# Tuning a helical minibinder against dihydroneopterin aldolase

The starting design is an 80-residue minibinder whose three helices all rest against its target, 7,8-dihydroneopterin aldolase from Actinomycetes.

Target: MFARHQSASGPTAGRGVRSEHTGAESVRPVRPARRDVIRLMGISAVGHHGVFEAEKREGQPFAVDVVMHVDVAEAAATDDLTKTVNYAEVGDLVAGFIMGEPFDLIETLADRIAGTILQTQPLAGTVEVTVHKPQAPLPHEFHDVQVTVVRDRADLEASR

Starting binder: GKKEQRRAIRRLPDILREAPAEILAEFSEFLQGFREEVFAEIERMGLSRREQHRYYLEQLAEALVEFLGIAEEILAARAQ

Predicted complex (target, then binder):
Amino acid sequence: MFARHQSASGPTAGRGVRSEHTGAESVRPVRPARRDVIRLMGISAVGHHGVFEAEKREGQPFAVDVVMHVDVAEAAATDDLTKTVNYAEVGDLVAGFIMGEPFDLIETLADRIAGTILQTQPLAGTVEVTVHKPQAPLPHEFHDVQVTVVRDRADLEASR
Amino acid sequence: GKKEQRRAIRRLPDILREAPAEILAEFSEFLQGFREEVFAEIERMGLSRREQHRYYLEQLAEALVEFLGIAEEILAARAQ
């Protein structure tokens, strides 16, 4: 089956429609790859990320959310855990990064987490990582500071 | 100490980026065994929810340092 011509569309076109070849053109929507999501929200630990010496010395609570774009259809059809993302492993990786060597920027922390998830979870196509730093040392009343990065497999390849 | 643990964990992205499939498979199996052991210990100790979280994170940090040592040995052996 070959692609449908983009000539006329819509039920309201009273215009002369070109005689189409009778070859059947499938009008099935293209299913987007990896349109399902797995969310792992609020992995929390004390971390030492920040530019200030007091932050590096004393630490503060951080939380991380992970949204992973994946196609879970085969896992769901077969009840097979090897056909989906291992979110227990992702949680451990995330906690490890929060507790690990401090970065100055939470942008860097989020970027490294996203890259590692893509490396260890080949079924994930796009990863969105949000780092929460609610006790950031700002002179304002606020609820949270968040940085979200979005990385895909092209981003992983480019970081090589 | 905890400073050394943090430094070791920071190297994880670099190790995994260079890792052959063997290292990635070992990593997944290592963490699975770690989780099984720690959950069994938590149940045996009768820890509260807050105590479980703290204990799990402490054990995870130590486990990740152990894995990185193993991964570095494998990588060094392959470079010879």

Helix 1 lies along the target's G96 and F97 and the loop running on to F103. Helix 2 crosses a target helix bearing the acidic E89 and D92, while helix 3 meets the target's D92, M99, S44 and A45.

All structures and outcomes here are model predictions, so experiments could tell a different story. Each variant is compared with the reference, the best design so far, which begins as the starting binder.

## 1. What does L16→F + R35→N do?

The binder's L16 only grazes target T116, Q119 and T120. Its R35 rests on target A88 and forms a salt bridge with D92.

Result: The variant ranks far worse, and no reliable binding pose emerges. Shortening position 35 or crowding position 16 could be responsible, but the pair cannot be separated.

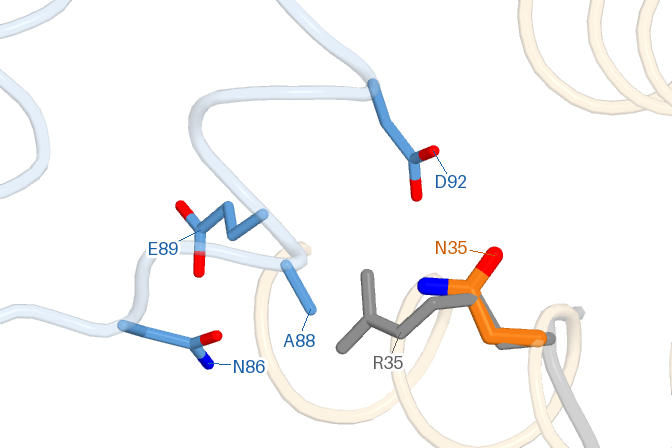
R35→N overlaid on the reference pose near target N86, A88, E89 and D92, with the old side chain gray, the new one orange and target residues blue. Only one of the repeated predictions is pictured each time, with dashes for its possible hydrogen bonds; the text counts only contacts that most of the models share.

## 2. How does R10→L + R35→A fare?

Both binder arginines form salt bridges, R10 with target E101 and R35 with target D92. R10 also leans on target F103.

Result: It scores far below the reference, with the binder's placement uncertain. Neither new side chain can hydrogen bond, which may suit these polar sites poorly.

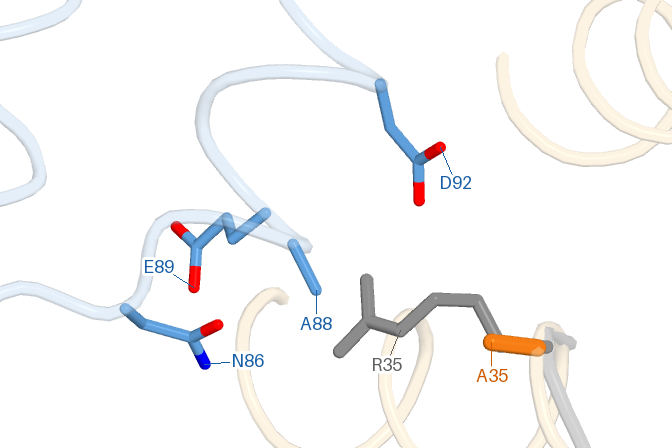
R35→A overlaid on the reference pose, beside target A88, E89 and D92.

## 3. What comes of R35→K + L57→M?

The binder's R35 pairs with target D92, while its L57 sits against target A45 and M99.

Result: The pair is predicted to destabilize the complex greatly. K35 keeps the salt bridge, but M57 shifts to target A95, and contacts with target E101, F103 and T120 are lost elsewhere. Preserving charge is apparently not enough when the surrounding fit changes.

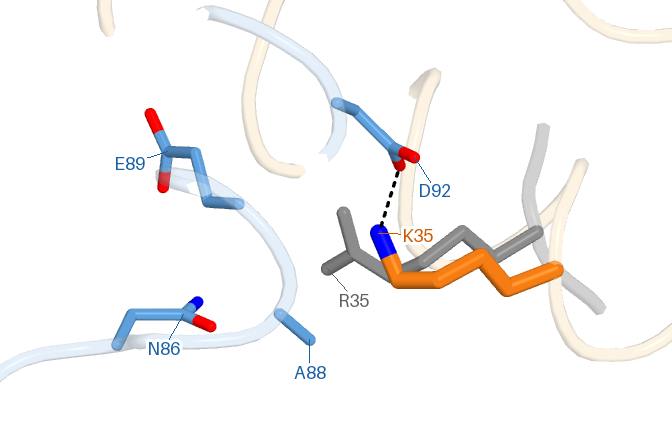
R35→K with target N86, A88, E89 and D92.

## 4. Where does R10→K + Y56→L rank?

The binder's R10 contacts target E101 and F103. Its Y56 lies against target D92 and hydrogen bonds to it.

Result: Far below the reference, without a dependable pose. Leucine lacks tyrosine's hydroxyl, and lysine offers fewer hydrogen-bonding options than arginine; either might matter.

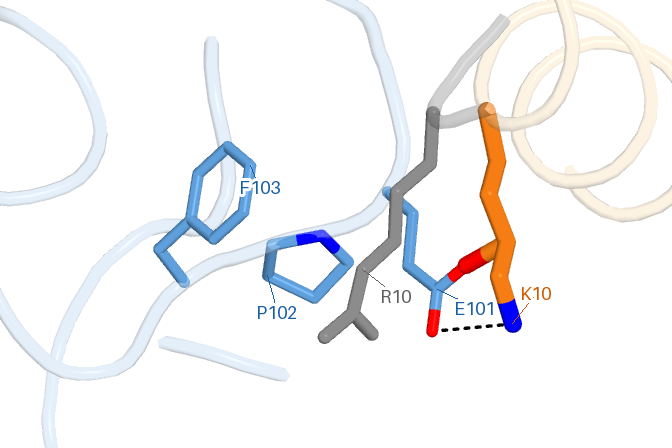
R10→K beside target E101, P102 and F103.

## 5. What happens with R10→Q + R35→E?

These replacements alter the binder's salt-bridge partners for target E101 and D92.

Result: The variant scores about level with the reference and is not kept. Q10 hydrogen bonds to the backbone of target E101 and touches F97 and F103, while E35 puts a negative charge near target D92. New binder contacts with target Q119 may help offset that repulsion. Neither salt bridge seems indispensable.

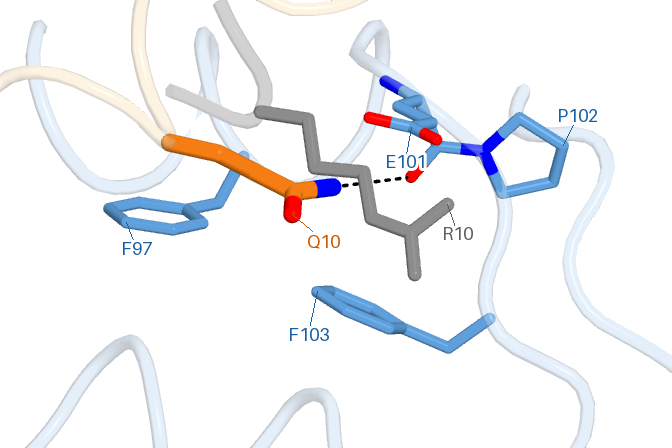
R10→Q among target F97, E101, P102 and F103.

## 6. What is the effect of R6→M + L31→Q?

The binder's R6 lies over target M99, G100 and E101, with a backbone-to-backbone hydrogen bond to the last. Its L31 rests on target E89.

Result: The change is computed to be highly unfavorable, leaving no trustworthy pose. Methionine could still make the backbone bond, so the likelier causes are altered side-chain fit or added polarity at position 31.

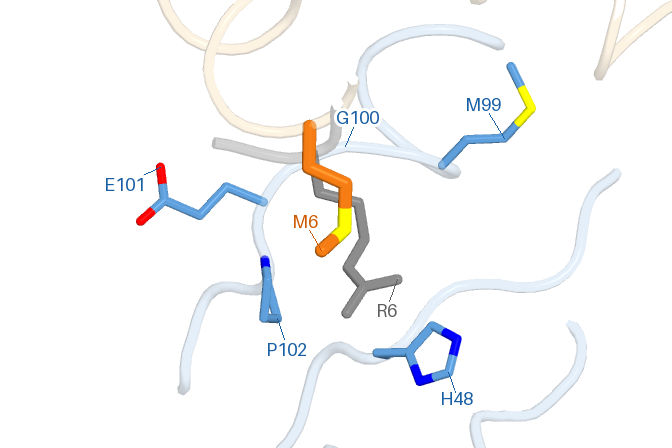
R6→M near target H48 and M99 through P102.

## 7. How does F27→H + L31→E compare?

The binder's F27 presses against target E89, L93 and T120, and its L31 shares the E89 contact.

Result: It ranks far worse, and the binder cannot be placed reliably. Plausibly, helix 2 suffers from losing hydrophobic surface while bringing an acid close to target E89.

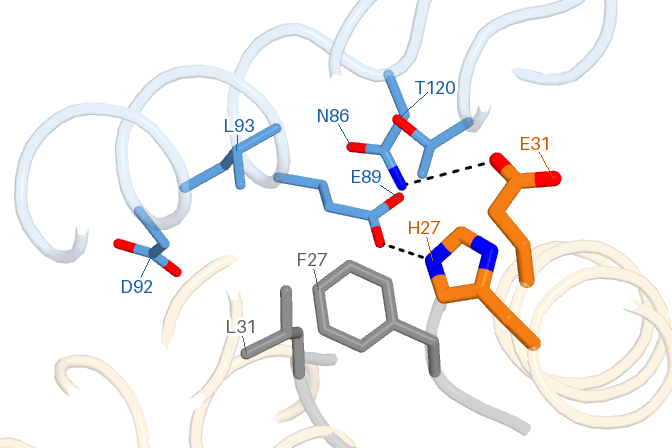
F27→H + L31→E with target E89, D92, L93 and T120.

## 8. What does R17→Q + S28→Q change?

The binder's R17 brushes target Q119, S159 and R160. Its S28 hydrogen bonds to target E89.

Result: The variant scores below the reference. Q17 remains peripheral, Q28 touches target E89 without the hydrogen bond, and binder R7 loses its bond to target E101. Glutamine may be too long to reproduce serine's geometry.

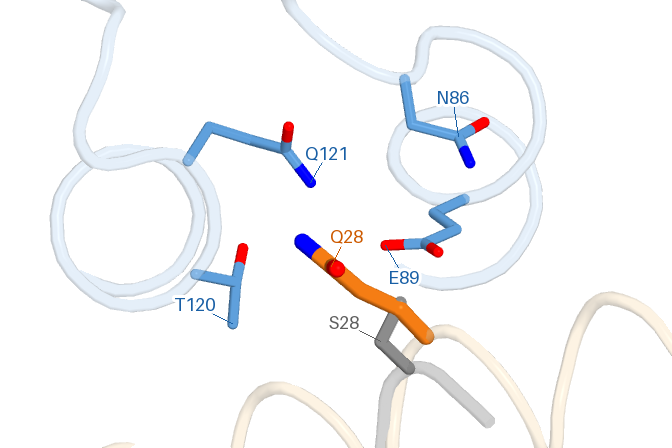
S28→Q near target N86, E89, T120 and Q121.

## 9. What follows from R7→K + L31→R?

The binder's R7 touches target E101 and makes a backbone hydrogen bond with it. Its L31 lies against target E89.

Result: The pair is predicted to be strongly destabilizing, with no clear pose. Arginine might look like a natural partner for target E89, but position 31 may depend more on leucine's shape and hydrophobicity.

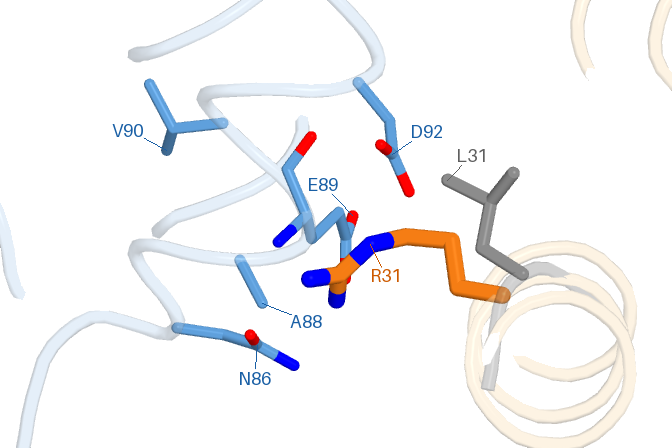
L31→R overlaid on the reference pose, near target N86, E89 and D92.

## 10. How does R6→E + L57→P turn out?

The binder's R6 covers target M99 through E101, and its L57 meets target A45 and M99.

Result: It ranks worse. E6 makes no lasting contact, P57 only skims target M99, and binder H53 loses its hydrogen bond to target S44. Repulsion from target E101 and a proline-distorted helix 3 are both plausible causes.

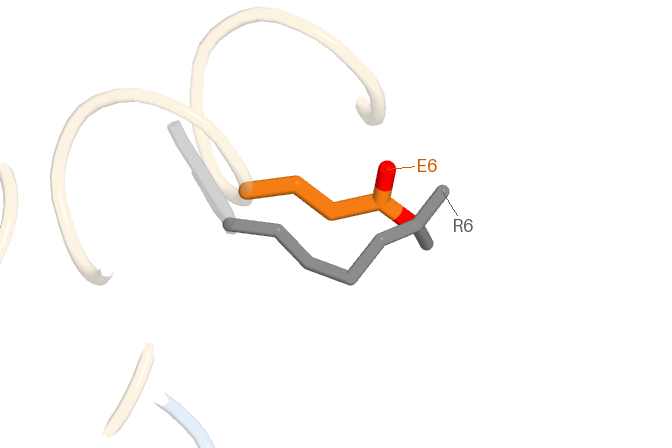
R6→E with the old binder overlaid on the new pose and no target residue close enough to draw.

## 11. What does R10→M + L31→Y bring?

The binder's R10 engages target E101 and F103, while its L31 contacts target E89.

Result: The variant falls far below the reference, and its pose is unresolved. Methionine gives up arginine's polar tip, and tyrosine may be too bulky for position 31.

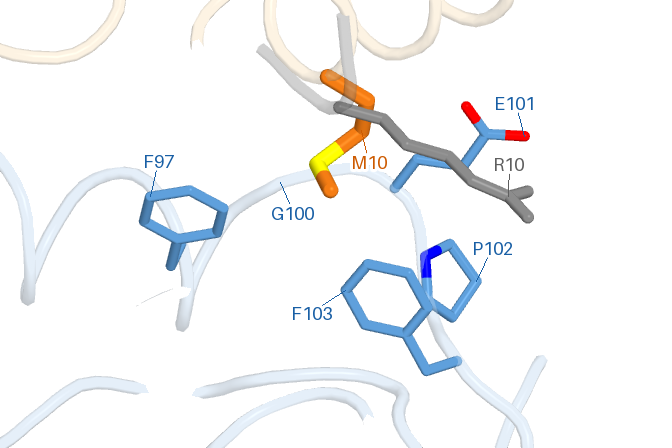
R10→M beside target F97 and G100 through F103.

## 12. Where does R17→L + I42→M land?

The binder's R17 lightly touches target Q119, S159 and R160. Its I42, in helix 2, has no consistent target contact.

Result: The variant ranks better and becomes the reference, carrying both replacements forward. L17 grazes target G115, Q119, L156 and R160, M42 stays off the interface, and binder L16 gains a backbone hydrogen bond to target Q119. Removing a positive charge near target R160 may help, though M42 could also contribute.

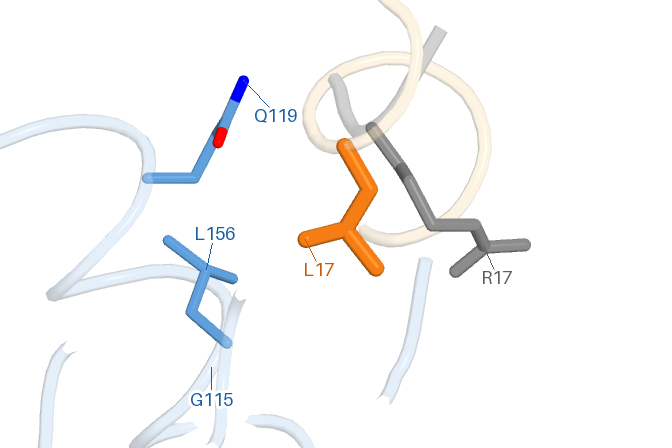
R17→L with the old binder overlaid on the new pose, near target G115, Q119 and L156.

## 13. What happens with S28→G + E66→K?

The binder's S28 hydrogen bonds to target E89, whereas its E66, in helix 3, makes no sustained contact.

Result: The change is computed to be unfavorable. G28 hardly reaches target E89, and K66 remains unengaged. Losing the hydroxyl is a likely cost, echoing variant 8, and glycine may also loosen the helix.

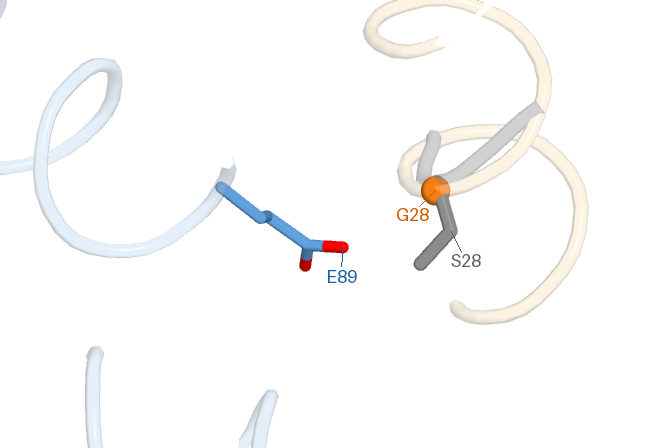
S28→G next to target E89.

## 14. How does R10→T + L31→Y perform?

In this reference, binder R10 lies against target E101 and F103 and hydrogen bonds to the P102 backbone. Binder L31 only brushes target E89 and D92.

Result: It ranks far worse, with no convincing pose. Threonine may be too short to reach the loop, but L31→Y is shared with variant 11 and could explain both outcomes.

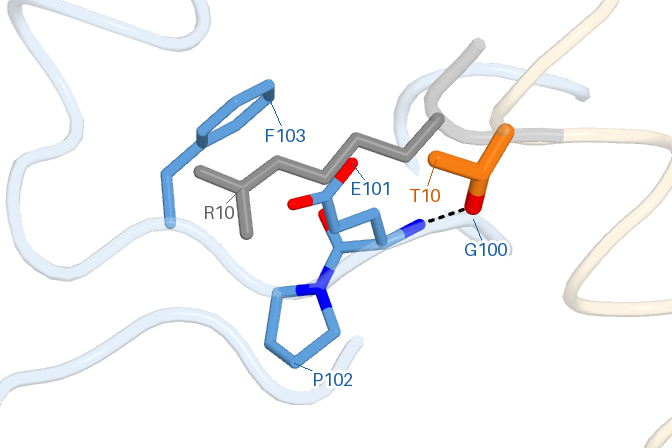
R10→T beside target G100, E101, P102 and F103.

## 15. What comes of L57→V + L60→F?

On binder helix 3, L57 contacts target A45 and M99, and L60 contacts target D92 and M99.

Result: This pair is predicted to destabilize the complex substantially. V57 loses target A45, F60 reaches target D92, L93 and G96, and binder R6 loses target H48 and M99. Redistributing bulk on helix 3 may disturb how helix 1 sits.

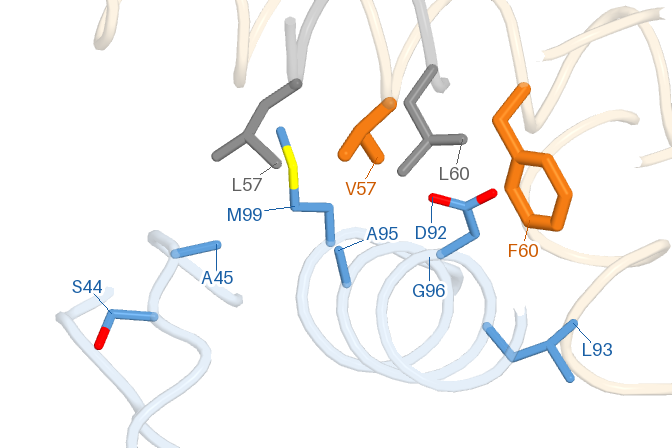
L57→V + L60→F near target A45, D92, L93, G96 and M99.

## 16. What is the effect of E26→Y + G33→N?

Both positions lie on binder helix 2, and neither holds a contact with the target.

Result: The ranking is essentially unchanged, so the reference stays. The new residues also remain unengaged, which probably explains why, although binder L16 gains a contact with target T120.

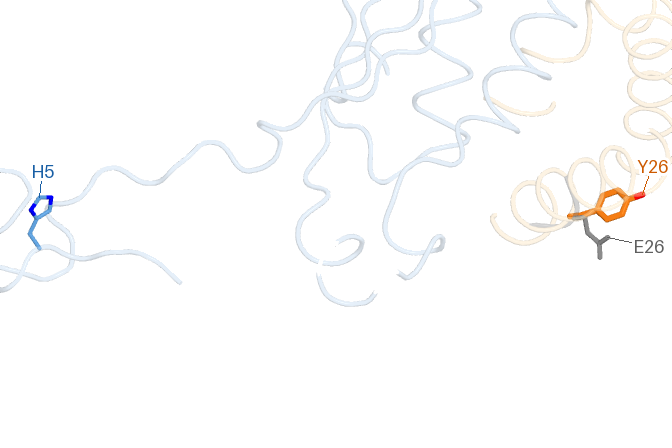
E26→Y with target H5.

## 17. How does P13→F + L17→I fare?

The binder's P13 rests on target F97. Its L17 skims target G115, Q119, L156 and R160.

Result: The variant scores far above the reference and replaces it. F13 spreads across target L93, G96 and F97. I17 settles against target G115 and makes a backbone hydrogen bond to target Q119, as does binder A19. The aromatic ring probably fills a hydrophobic patch, and removing proline may steady helix 1, but neither replacement is tested alone.

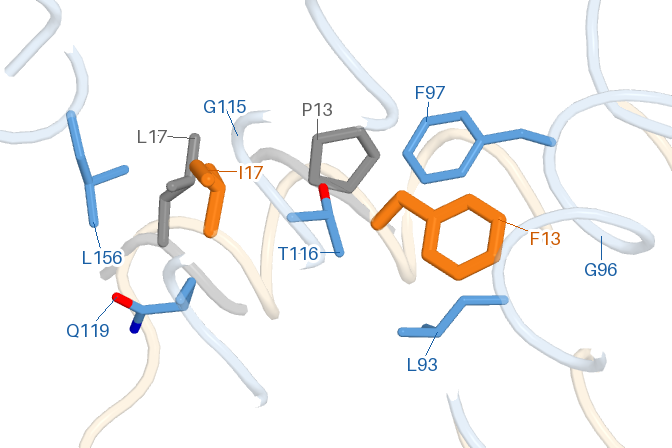
P13→F + L17→I among target L93, G96, F97, G115 and Q119.

## The final design

The best design is variant 17, which carries P13→F + R17→I + I42→M relative to the start. It ranks far better than the starting binder, and its interface is predicted with confidence.

Final binder: GKKEQRRAIRRLFDILIEAPAEILAEFSEFLQGFREEVFAEMERMGLSRREQHRYYLEQLAEALVEFLGIAEEILAARAQ

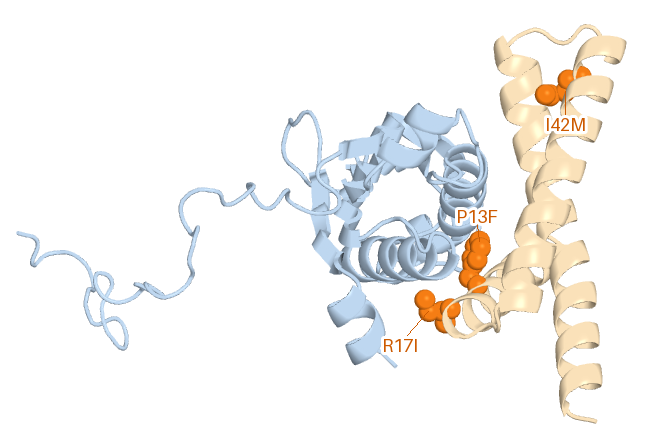
The final complex, with the target pale blue, the binder pale orange and side chains that differ from the start as orange spheres.

## What this target wants

Because the replacements come in pairs, preferences at single positions are inferences. On binder helix 1, the predictions favor an aromatic residue at 13 over target L93, G96 and F97, together with an aliphatic residue at 17, where backbone hydrogen bonds gather around target Q119. They also favor keeping R6 and a long hydrogen-bonding side chain at 10, arginine or perhaps glutamine, against the target's E101 loop.

On the other binder helices, they favor hydrophobic F27 and L31, the small hydroxyl of S28 for target E89, Y56 for target D92, and leucines at 57 and 60 against target M99. Binder R35 is retained, although its salt bridge appears dispensable in one pairing.

The replacements to avoid are those that make positions 27 or 31 polar, remove the hydrogen bond at 28, or reshape position 57. Every variant that replaces binder L31 loses a reliable pose. Despite this surface's acidic residues, the predictions seem to reward close hydrophobic fit and well-placed hydrogen bonds more than added positive charge.